User: The target is the symmetrical bis(5'-nucleosyl)-tetraphosphatase YqeK from an uncultured Megasphaera species.

Target sequence: MHDAAKQMDLPAMQKLAWRSFGSTLPDTIVSIGSLLHGYAAVTIAREQYGIDDADLLASLAHHTTGAEHMSLLEKIIFMADYIEVNRDFDGVDKLRRLAAEDLDKAVLAGYDSTIFHLLEQGKTIYVGTVANRNAHILSMKKDRTHHG

Starting minibinder: MESFEEEVERRFREIKFSSEFRGEARALYEVFMEVFRRVVREGDRELERRLARKFLALLAVLRELDRELEEARR

Computed backbone of the complex, before any changes:
């Protein structure tokens, strides 16, 4: 899908990401170009544009993996990445429609779809995906009980 | 005078992403615009302004990353 191009870009992305995060980069992320994009983009934002907006930086850093407490911008970027990465899978059109109607439900469906496909394929599940999904469900419940 | 929605549309159209980034950029723009149009309809002008400005900054950052990766491949 994007794997060959992302492998060619890996050294440049590692260099960029290292400048902002150094040894705090998880080993599992350093070797995977698609996950490193966001961290590399943080360096560009900070160094070339002087951006220190926490929301925008988080949106760049977490767009592939999600995070436990996502802002509106983070959710938009996360869903766009998921839809593009999975454009050839059954059900992605449903996710596109759901994102237009209810972004929070679409994010949840994205986590659920990821977990379902990994289980189907007998593959390991990144524990962070489960944690992010659970945090997301809890945030949706708080929004309903606080105000609706 | 140009609305924030019109500015985002114009600025996105002006950006030339590489073939490697184009699909991701289009998907990002489309999801953003669906959510953004709802914000516009709901009338929260401060959120509208803030979201448009952050999205435009994000596009600029992504275009520059795209450019740097193209340079590195040479």
């Amino acid at each position: 899908m994007h794997d060959a191009a992302k492998q060619m870009d890996l050294p440049a992305m590692q260099k960029l990401a290292w400048r902002s995060f150094g040894s705090t980069l998880p080993d599992t992320i350093v070797s995977i170009g698609s996950l490193l994009h966001g961290y590399a983009a943080v360096t560009i934002a900070r160094e070339q544009y002087g951006i220190d907006d926490a929301d925008l930086l988080a949106s760049l850093a977490h767009h592939t993996t999600g995070a436990e407490h996502m802002s509106l911008l983070e959710k938009i970027i996360f869903m766009a990445d998921y839809i593009e990465v999975n454009r050839d899978f059954d059900g992605v059109d449903k996710l596109r429609r759901l994102a237009a109607e209810d972004l929070d439900k679409a994010v949840l469906a994205g986590y659920d779809s990821t977990i379902f496909h990994l289980l189907e394929q007998g593959k390991t599940i990144y524990v962070g995906t489960v944690a992010n999904r659970n945090a997301h469900i809890l945030s949706m419940k708080k929004d309903r009980t606080h105000h609706g | 005078m140009e609305s924030f929605e019109e500015e985002v549309e114009r600025r996105f159209r002006e950006i030339k992403f590489s073939s490697e980034f184009r699909g991701e950029a289009r998907a990002l723009y489309e999801v953003f615009m669906e959510v953004f149009r709802r914000v516009v309809r709901e009338g929260d002008r401060e959120l509208e302004r803030r979201l448009a400005r952050k999205f435009l900054a994000l596009l600029a950052v992504l275009r520059e990353l795209d450019r740097e990766l193209e340079e590195a491949r040479r």

Expert: Every structure and binding outcome here comes from computation, not from experiment.

User: What does Gly23→Arg in the binder do?

Expert: Predicted affinity is about the same, so the starting design remains the parent sequence. Arginine, in helix 2, gains a salt bridge to target Glu84 but sits near the positive target Arg87, and the two effects may cancel.

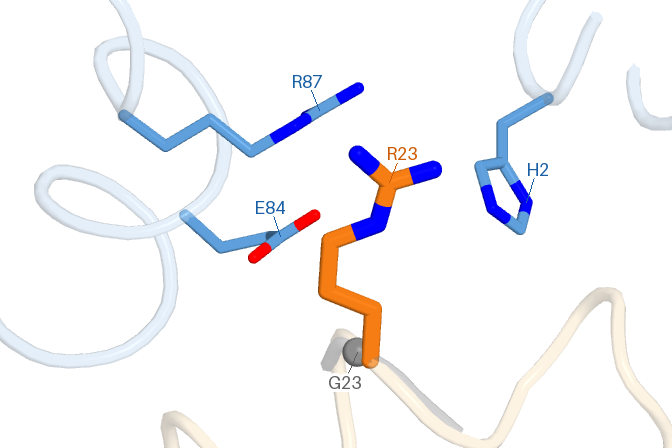
Gly23→Arg, with the old residue gray, the new one orange, and target His2, Glu84 and Arg87 blue. Throughout, dashed lines are the polar contacts of just the one model drawn; the description keeps to bonds found in a majority of the models.

User: What about Glu24→Lys/Ala27→Gly/Leu47→Lys/Leu65→Ser?

Expert: This mutant is predicted to be harmful and is dropped. Position 24 loses its salt bridge to target Lys6, and the small, polar Ser65 gives up most of leucine's packing against target His37, Ala41 and Ile44. Positions 27 and 47 only graze the target either way. No swap can be blamed alone.

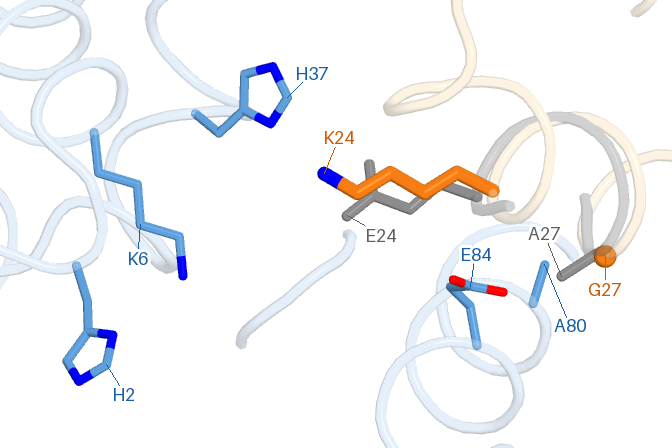
Glu24→Lys/Ala27→Gly near target Lys6, Ala80 and Glu84.

User: And Leu28→Arg/Leu58→Val/Ala60→Glu/Glu68→Ile?

Expert: Predicted affinity is higher, and this becomes the parent sequence. Arg28 trades contact with target Ile77 for salt bridges to the acidic Asp81 and Glu84. In helix 3, Val58 adds contact with target Leu56, Glu60 hydrogen-bonds to target Tyr49, and Ile68 exchanges a hydrogen bond to target Gln48 for nonpolar contact with Ile44. This mutant alone cannot divide the credit.

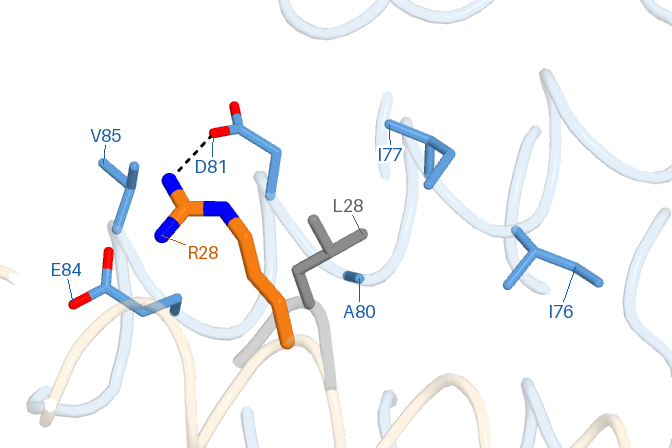
Leu28→Arg among target Ile77, Ala80, Asp81 and Glu84.

User: How does Leu65→Ile fare?

Expert: Predicted affinity is far lower. Leu65 nestles against target His37, Ala40, Ala41 and Ile44, whereas the mutant cannot be placed reliably. Isoleucine is just as large and nonpolar, so its branching near the backbone may be the problem.

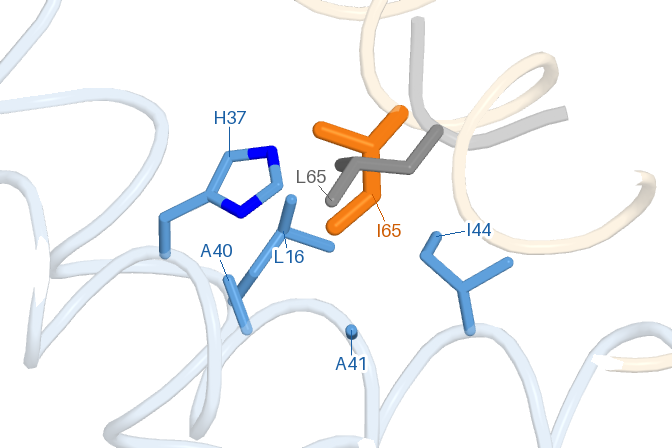
Leu65→Ile beside target His37, Ala40, Ala41 and Ile44.

User: What happens with Leu51→Lys/Lys54→Arg/Phe55→Leu/Asp66→Glu?

Expert: The set is predicted to be very harmful, and no dependable complex emerges. In the parent sequence, Leu51 touches target Leu72 and Leu73, Lys54 pairs with target Asp53 and Asp55, and Phe55 meets target Ile77, while Asp66 has no regular partner. A charge against two leucines is a plausible but unisolated cause.

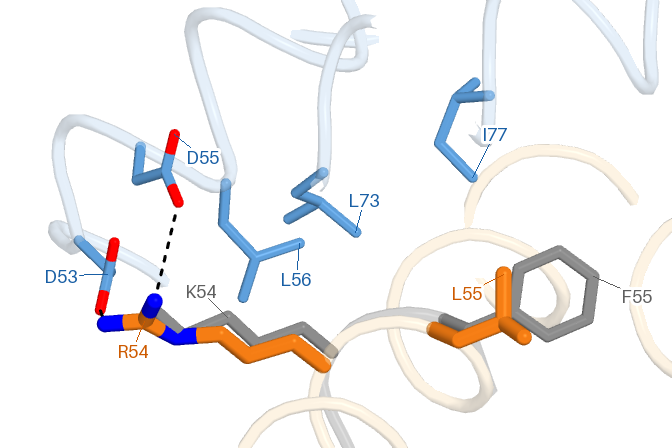
Lys54→Arg/Phe55→Leu near target Asp53, Asp55 and Ile77.

User: And Glu24→Met/Val35→Trp/Arg38→His/Val39→Met?

Expert: Predicted affinity is lower. Trp35 reaches target Leu72 and Leu103, and Met24 still touches target Glu84, but Met39 has no steady contact and His38 loses arginine's hydrogen bonds to the target backbone at Ala100 and Glu101. Salt bridges to target Glu84 and Arg96 also disappear, so the polar losses may outweigh the new packing.

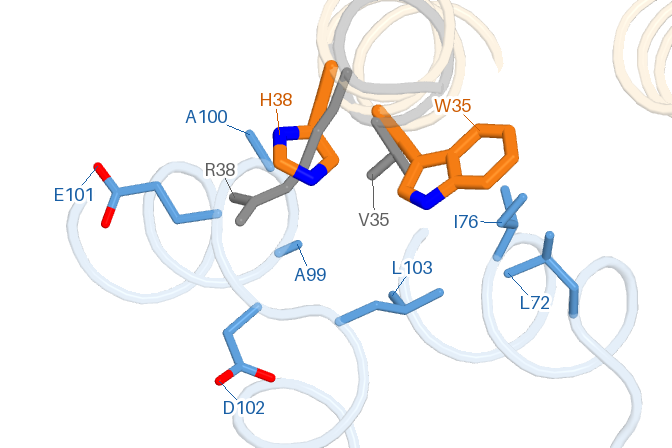
Val35→Trp/Arg38→His near target Leu72, Ile76, Ala100, Glu101 and Leu103.

User: What does Leu62→Ala do?

Expert: It is predicted to be very harmful. Leucine rests against target Leu60; alanine loses that contact and the binder shifts. The longer side chain probably helps seat helix 3.

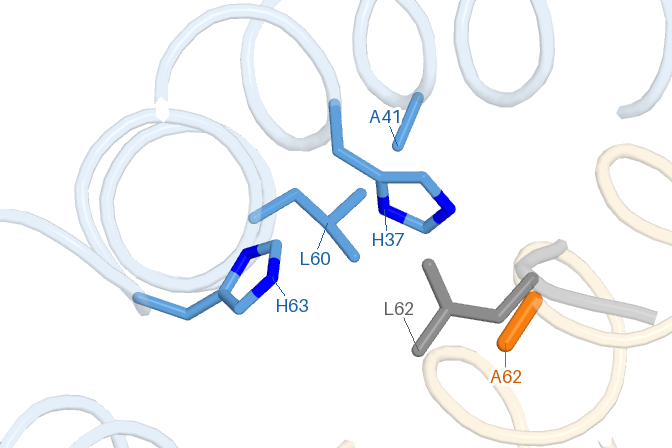
Leu62→Ala near target Leu60 and His63.

User: How about Ile68→Val?

Expert: The swap is predicted to be harmless, with no clear gain, so Ile68 stays. Both residues touch target Ile44, suggesting that a smaller nonpolar group suffices.

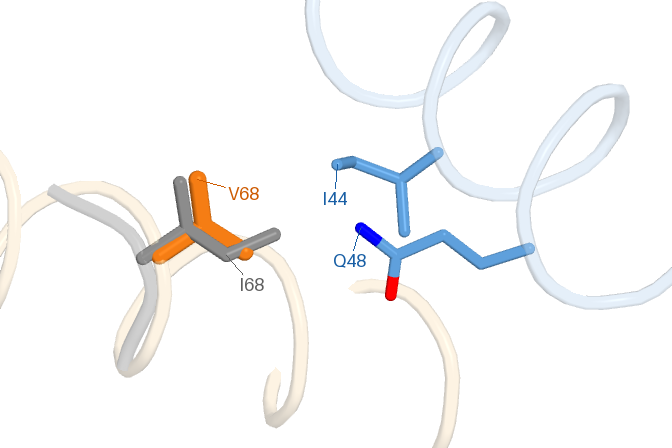
Ile68→Val beside target Ile44 and Gln48.

User: And Glu34→Gln/Leu51→Phe/Lys54→Gln/Val61→Thr?

Expert: Predicted affinity is far lower, with no trustworthy binding arrangement. The glutamines remove charges that pair with target Arg96, Asp53 and Asp55, and Phe51 adds bulk where leucine meets target Leu72 and Leu73. Thr61 brings a hydroxyl to valine's largely nonpolar pocket of target Ala41, Ile44, Ala45, Tyr49 and Leu60. Any of these could contribute.

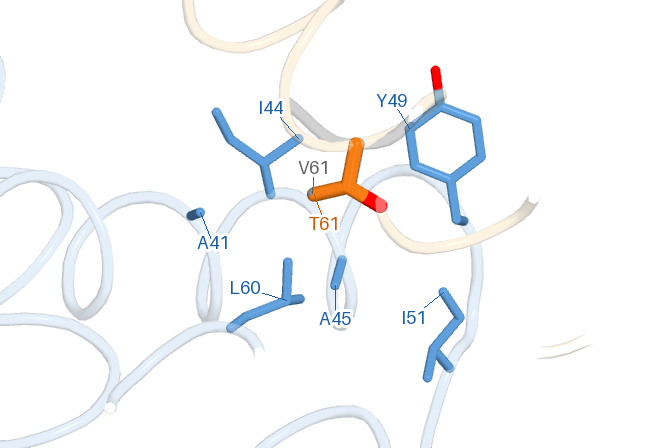
Val61→Thr among target Ala41, Ile44, Ala45, Tyr49 and Leu60.

User: What about Val61→Leu alone?

Expert: This swap is predicted to be very harmful, leaving the binder without a convincing placement. Leucine keeps the nonpolar character, so the pocket around target Ala41 and Ala45 probably cannot accept its extra size or different shape.

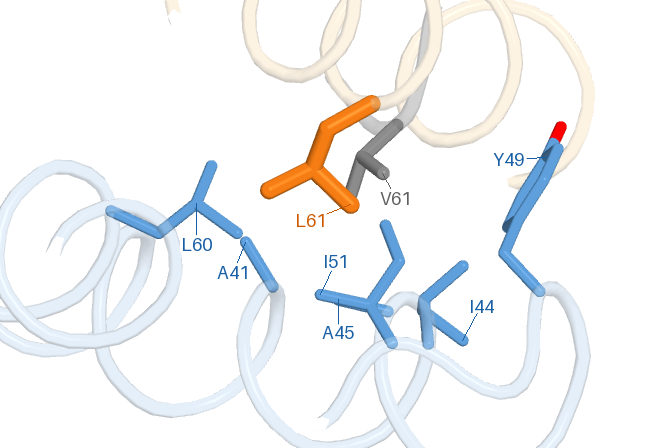
Val61→Leu, overlaid on the parent pose, with target Ala41, Ala45, Tyr49 and Leu60.

User: And Leu65→His?

Expert: Predicted affinity is far lower, and the complex is too uncertain to read contacts from. A flat, polar ring likely fits poorly where leucine meets target Ala40, Ala41 and Ile44. Together with the isoleucine result, this suggests that leucine's shape matters.

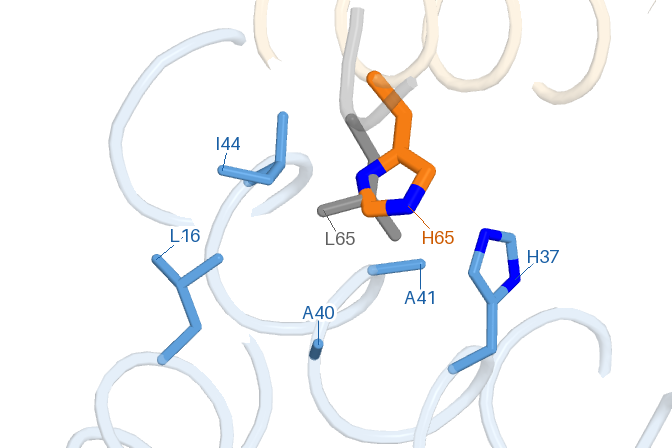
Leu65→His, overlaid on the parent pose, with target His37, Ala40, Ala41 and Ile44.

User: What does Arg28→Leu do?

Expert: The reversal is predicted to be harmful. Leucine touches target Ile77 and Ala80 but cannot form the salt bridges to Asp81 and Glu84. This isolates Arg28 as a useful part of the earlier combined mutant, probably because it complements that acidic patch.

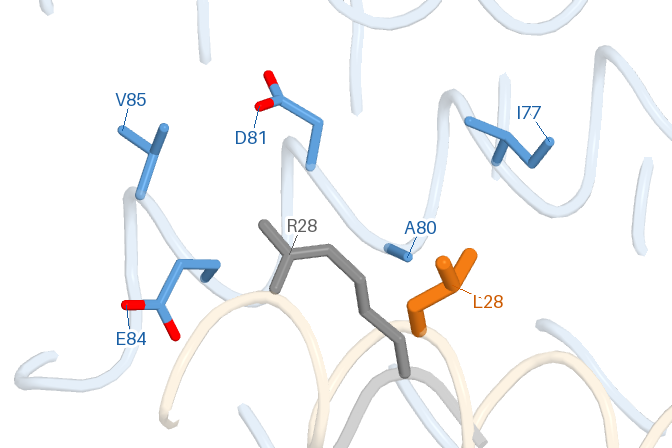
Arg28→Leu near target Ile77, Ala80, Asp81 and Glu84.

User: How does Glu20→Gln/Glu24→Val/Val61→Met/Leu69→Phe fare?

Expert: Its predicted affinity is far lower, with no reliable pose. In the parent sequence, loop residue Glu20 has no steady contact, Glu24 lies against target Glu84, and Leu69 touches target Asp9, Ala12 and Met13. Met61 may overfill valine's pocket, though the other swaps could also matter.

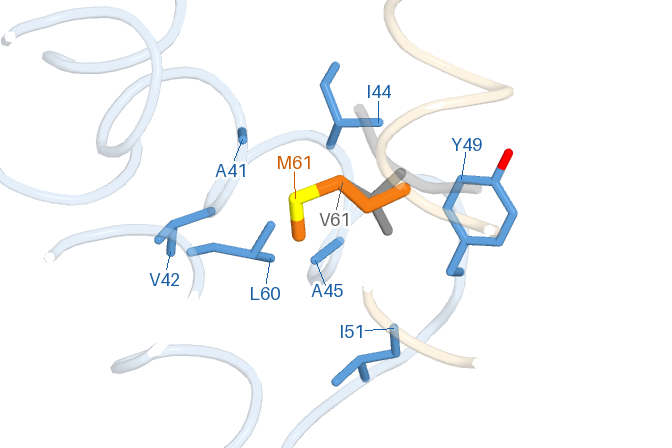
Val61→Met, overlaid on the parent pose, with target Ala41, Ile44, Ala45 and Leu60.

User: And Val35→Ala/Leu62→Met/Asp66→Glu/Leu69→Phe?

Expert: Together they are predicted to be very harmful, and the binder's position becomes uncertain. They alter side chains that meet the target at Ile76 and Ala99, at Leu60, and around Met13. Phe69 and Glu66 each appear in another poorly faring mutant, but neither is tested alone.

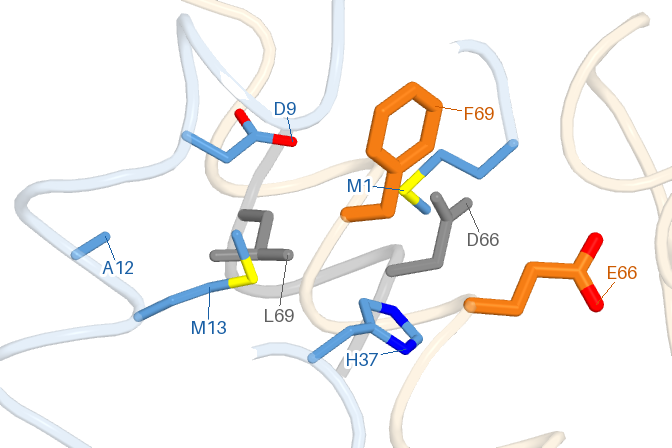
Leu69→Phe/Asp66→Glu, overlaid on the parent pose, with target Asp9, Ala12, Met13 and His37.

User: What about Glu34→Pro?

Expert: Predicted affinity is higher, and Pro34 joins the parent sequence. It gives up a salt bridge to target Arg96 and rests against target Ala100, while binder Glu30 and Arg28 lose their bridges to target Arg96 and Glu84. Proline usually disturbs helices, and these contacts do not readily explain the gain.

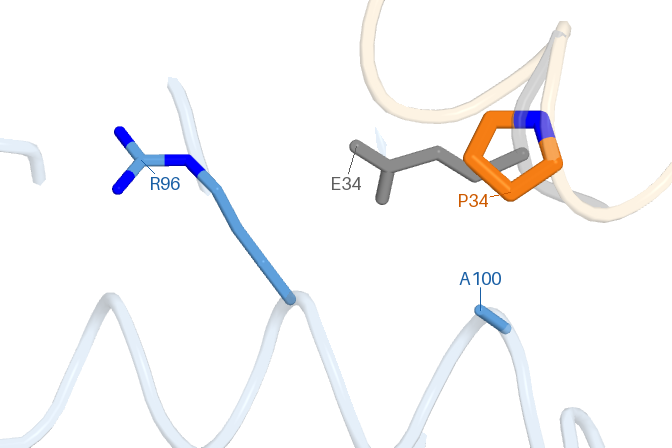
Glu34→Pro beside target Arg96 and Ala100.

User: And Arg50→Glu?

Expert: This is predicted to be helpful and is carried forward. Neither residue at this helix 3 position holds a target contact, so the effect may be indirect. Elsewhere, binder Ala27 and Arg28 gain packing against target Ala80 and Ile77, respectively.

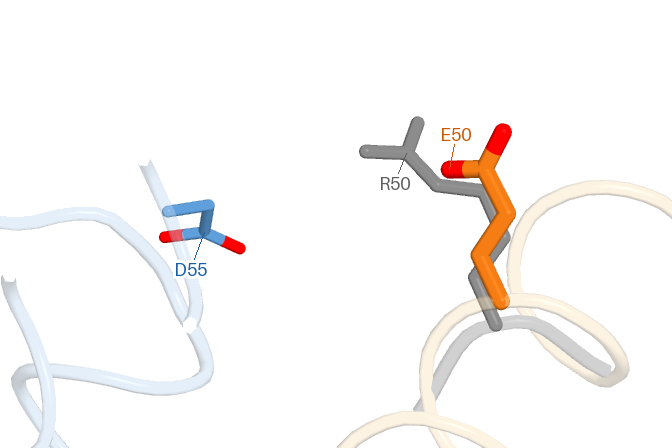
Arg50→Glu with target Asp55.

User: What does Ala72→Glu do?

Expert: Predicted affinity is essentially unchanged, and Ala72 stays. Glutamate makes fuller contact with target Ala12, which alanine only brushes, but this apparently adds little.

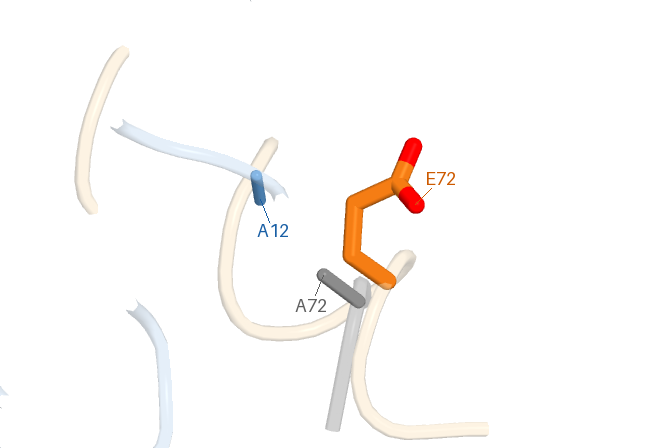
Ala72→Glu beside target Ala12.

User: How about Phe32→Asp?

Expert: Predicted affinity is far lower. Phenylalanine covers target Ile76, whereas aspartate only skims target Ile83. The binder shifts, and its Phe36 meets Ile76 instead. A short, charged side chain probably cannot serve this nonpolar surface.

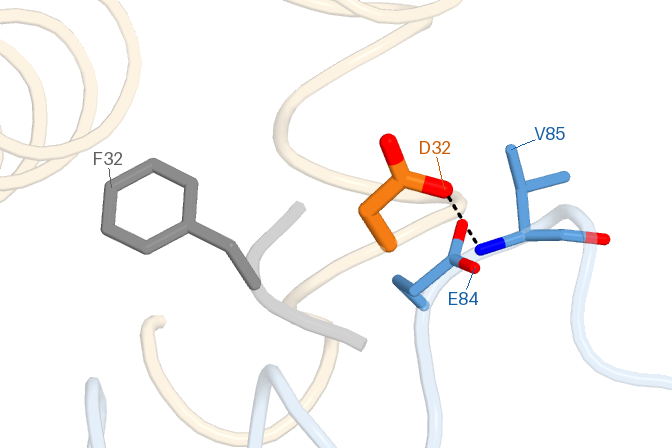
Phe32→Asp, with the parent overlaid on the new pose, near target Glu84 and Val85.

User: Which design is best overall?

Expert: The one carrying Leu28→Arg/Glu34→Pro/Arg50→Glu/Leu58→Val/Ala60→Glu/Glu68→Ile. Its predicted affinity is far higher than the starting design's, and its interface is modelled with confidence.

Final sequence: MESFEEEVERRFREIKFSSEFRGEARARYEVFMPVFRRVVREGDRELERELARKFLAVLEVLRELDRILEEARR

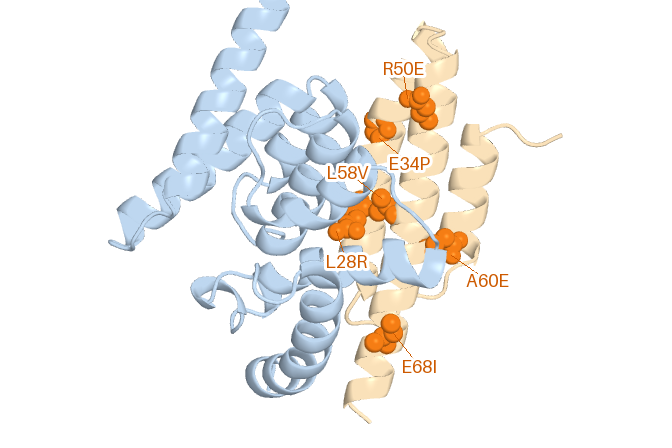
The final complex, with the target pale blue, the binder pale orange and the changed side chains as orange spheres.

User: What does this target want from a binder?

Expert: The predictions favor a closely fitted nonpolar core. On binder helix 3, that means compact Val61 in the pocket between target Ala41, Tyr49 and Leu60, Leu65 against target His37 and Ile44, and leucine at 62. On helix 2, it means Phe32 over target Ile76.

Around that core, they favor Arg28 facing target Asp81, with Lys54 retained beside target Asp53 and Asp55, although lysine's role is never isolated. Binder Pro34 and Glu50 are favored for less clear reasons, while positions 23, 68 and 72 tolerate the single swaps tried.

They argue against enlarging binder Val61, reshaping Leu65, trimming Leu62 to alanine or putting aspartate at 32. In this core, even a conservative swap can sharply lower predicted affinity.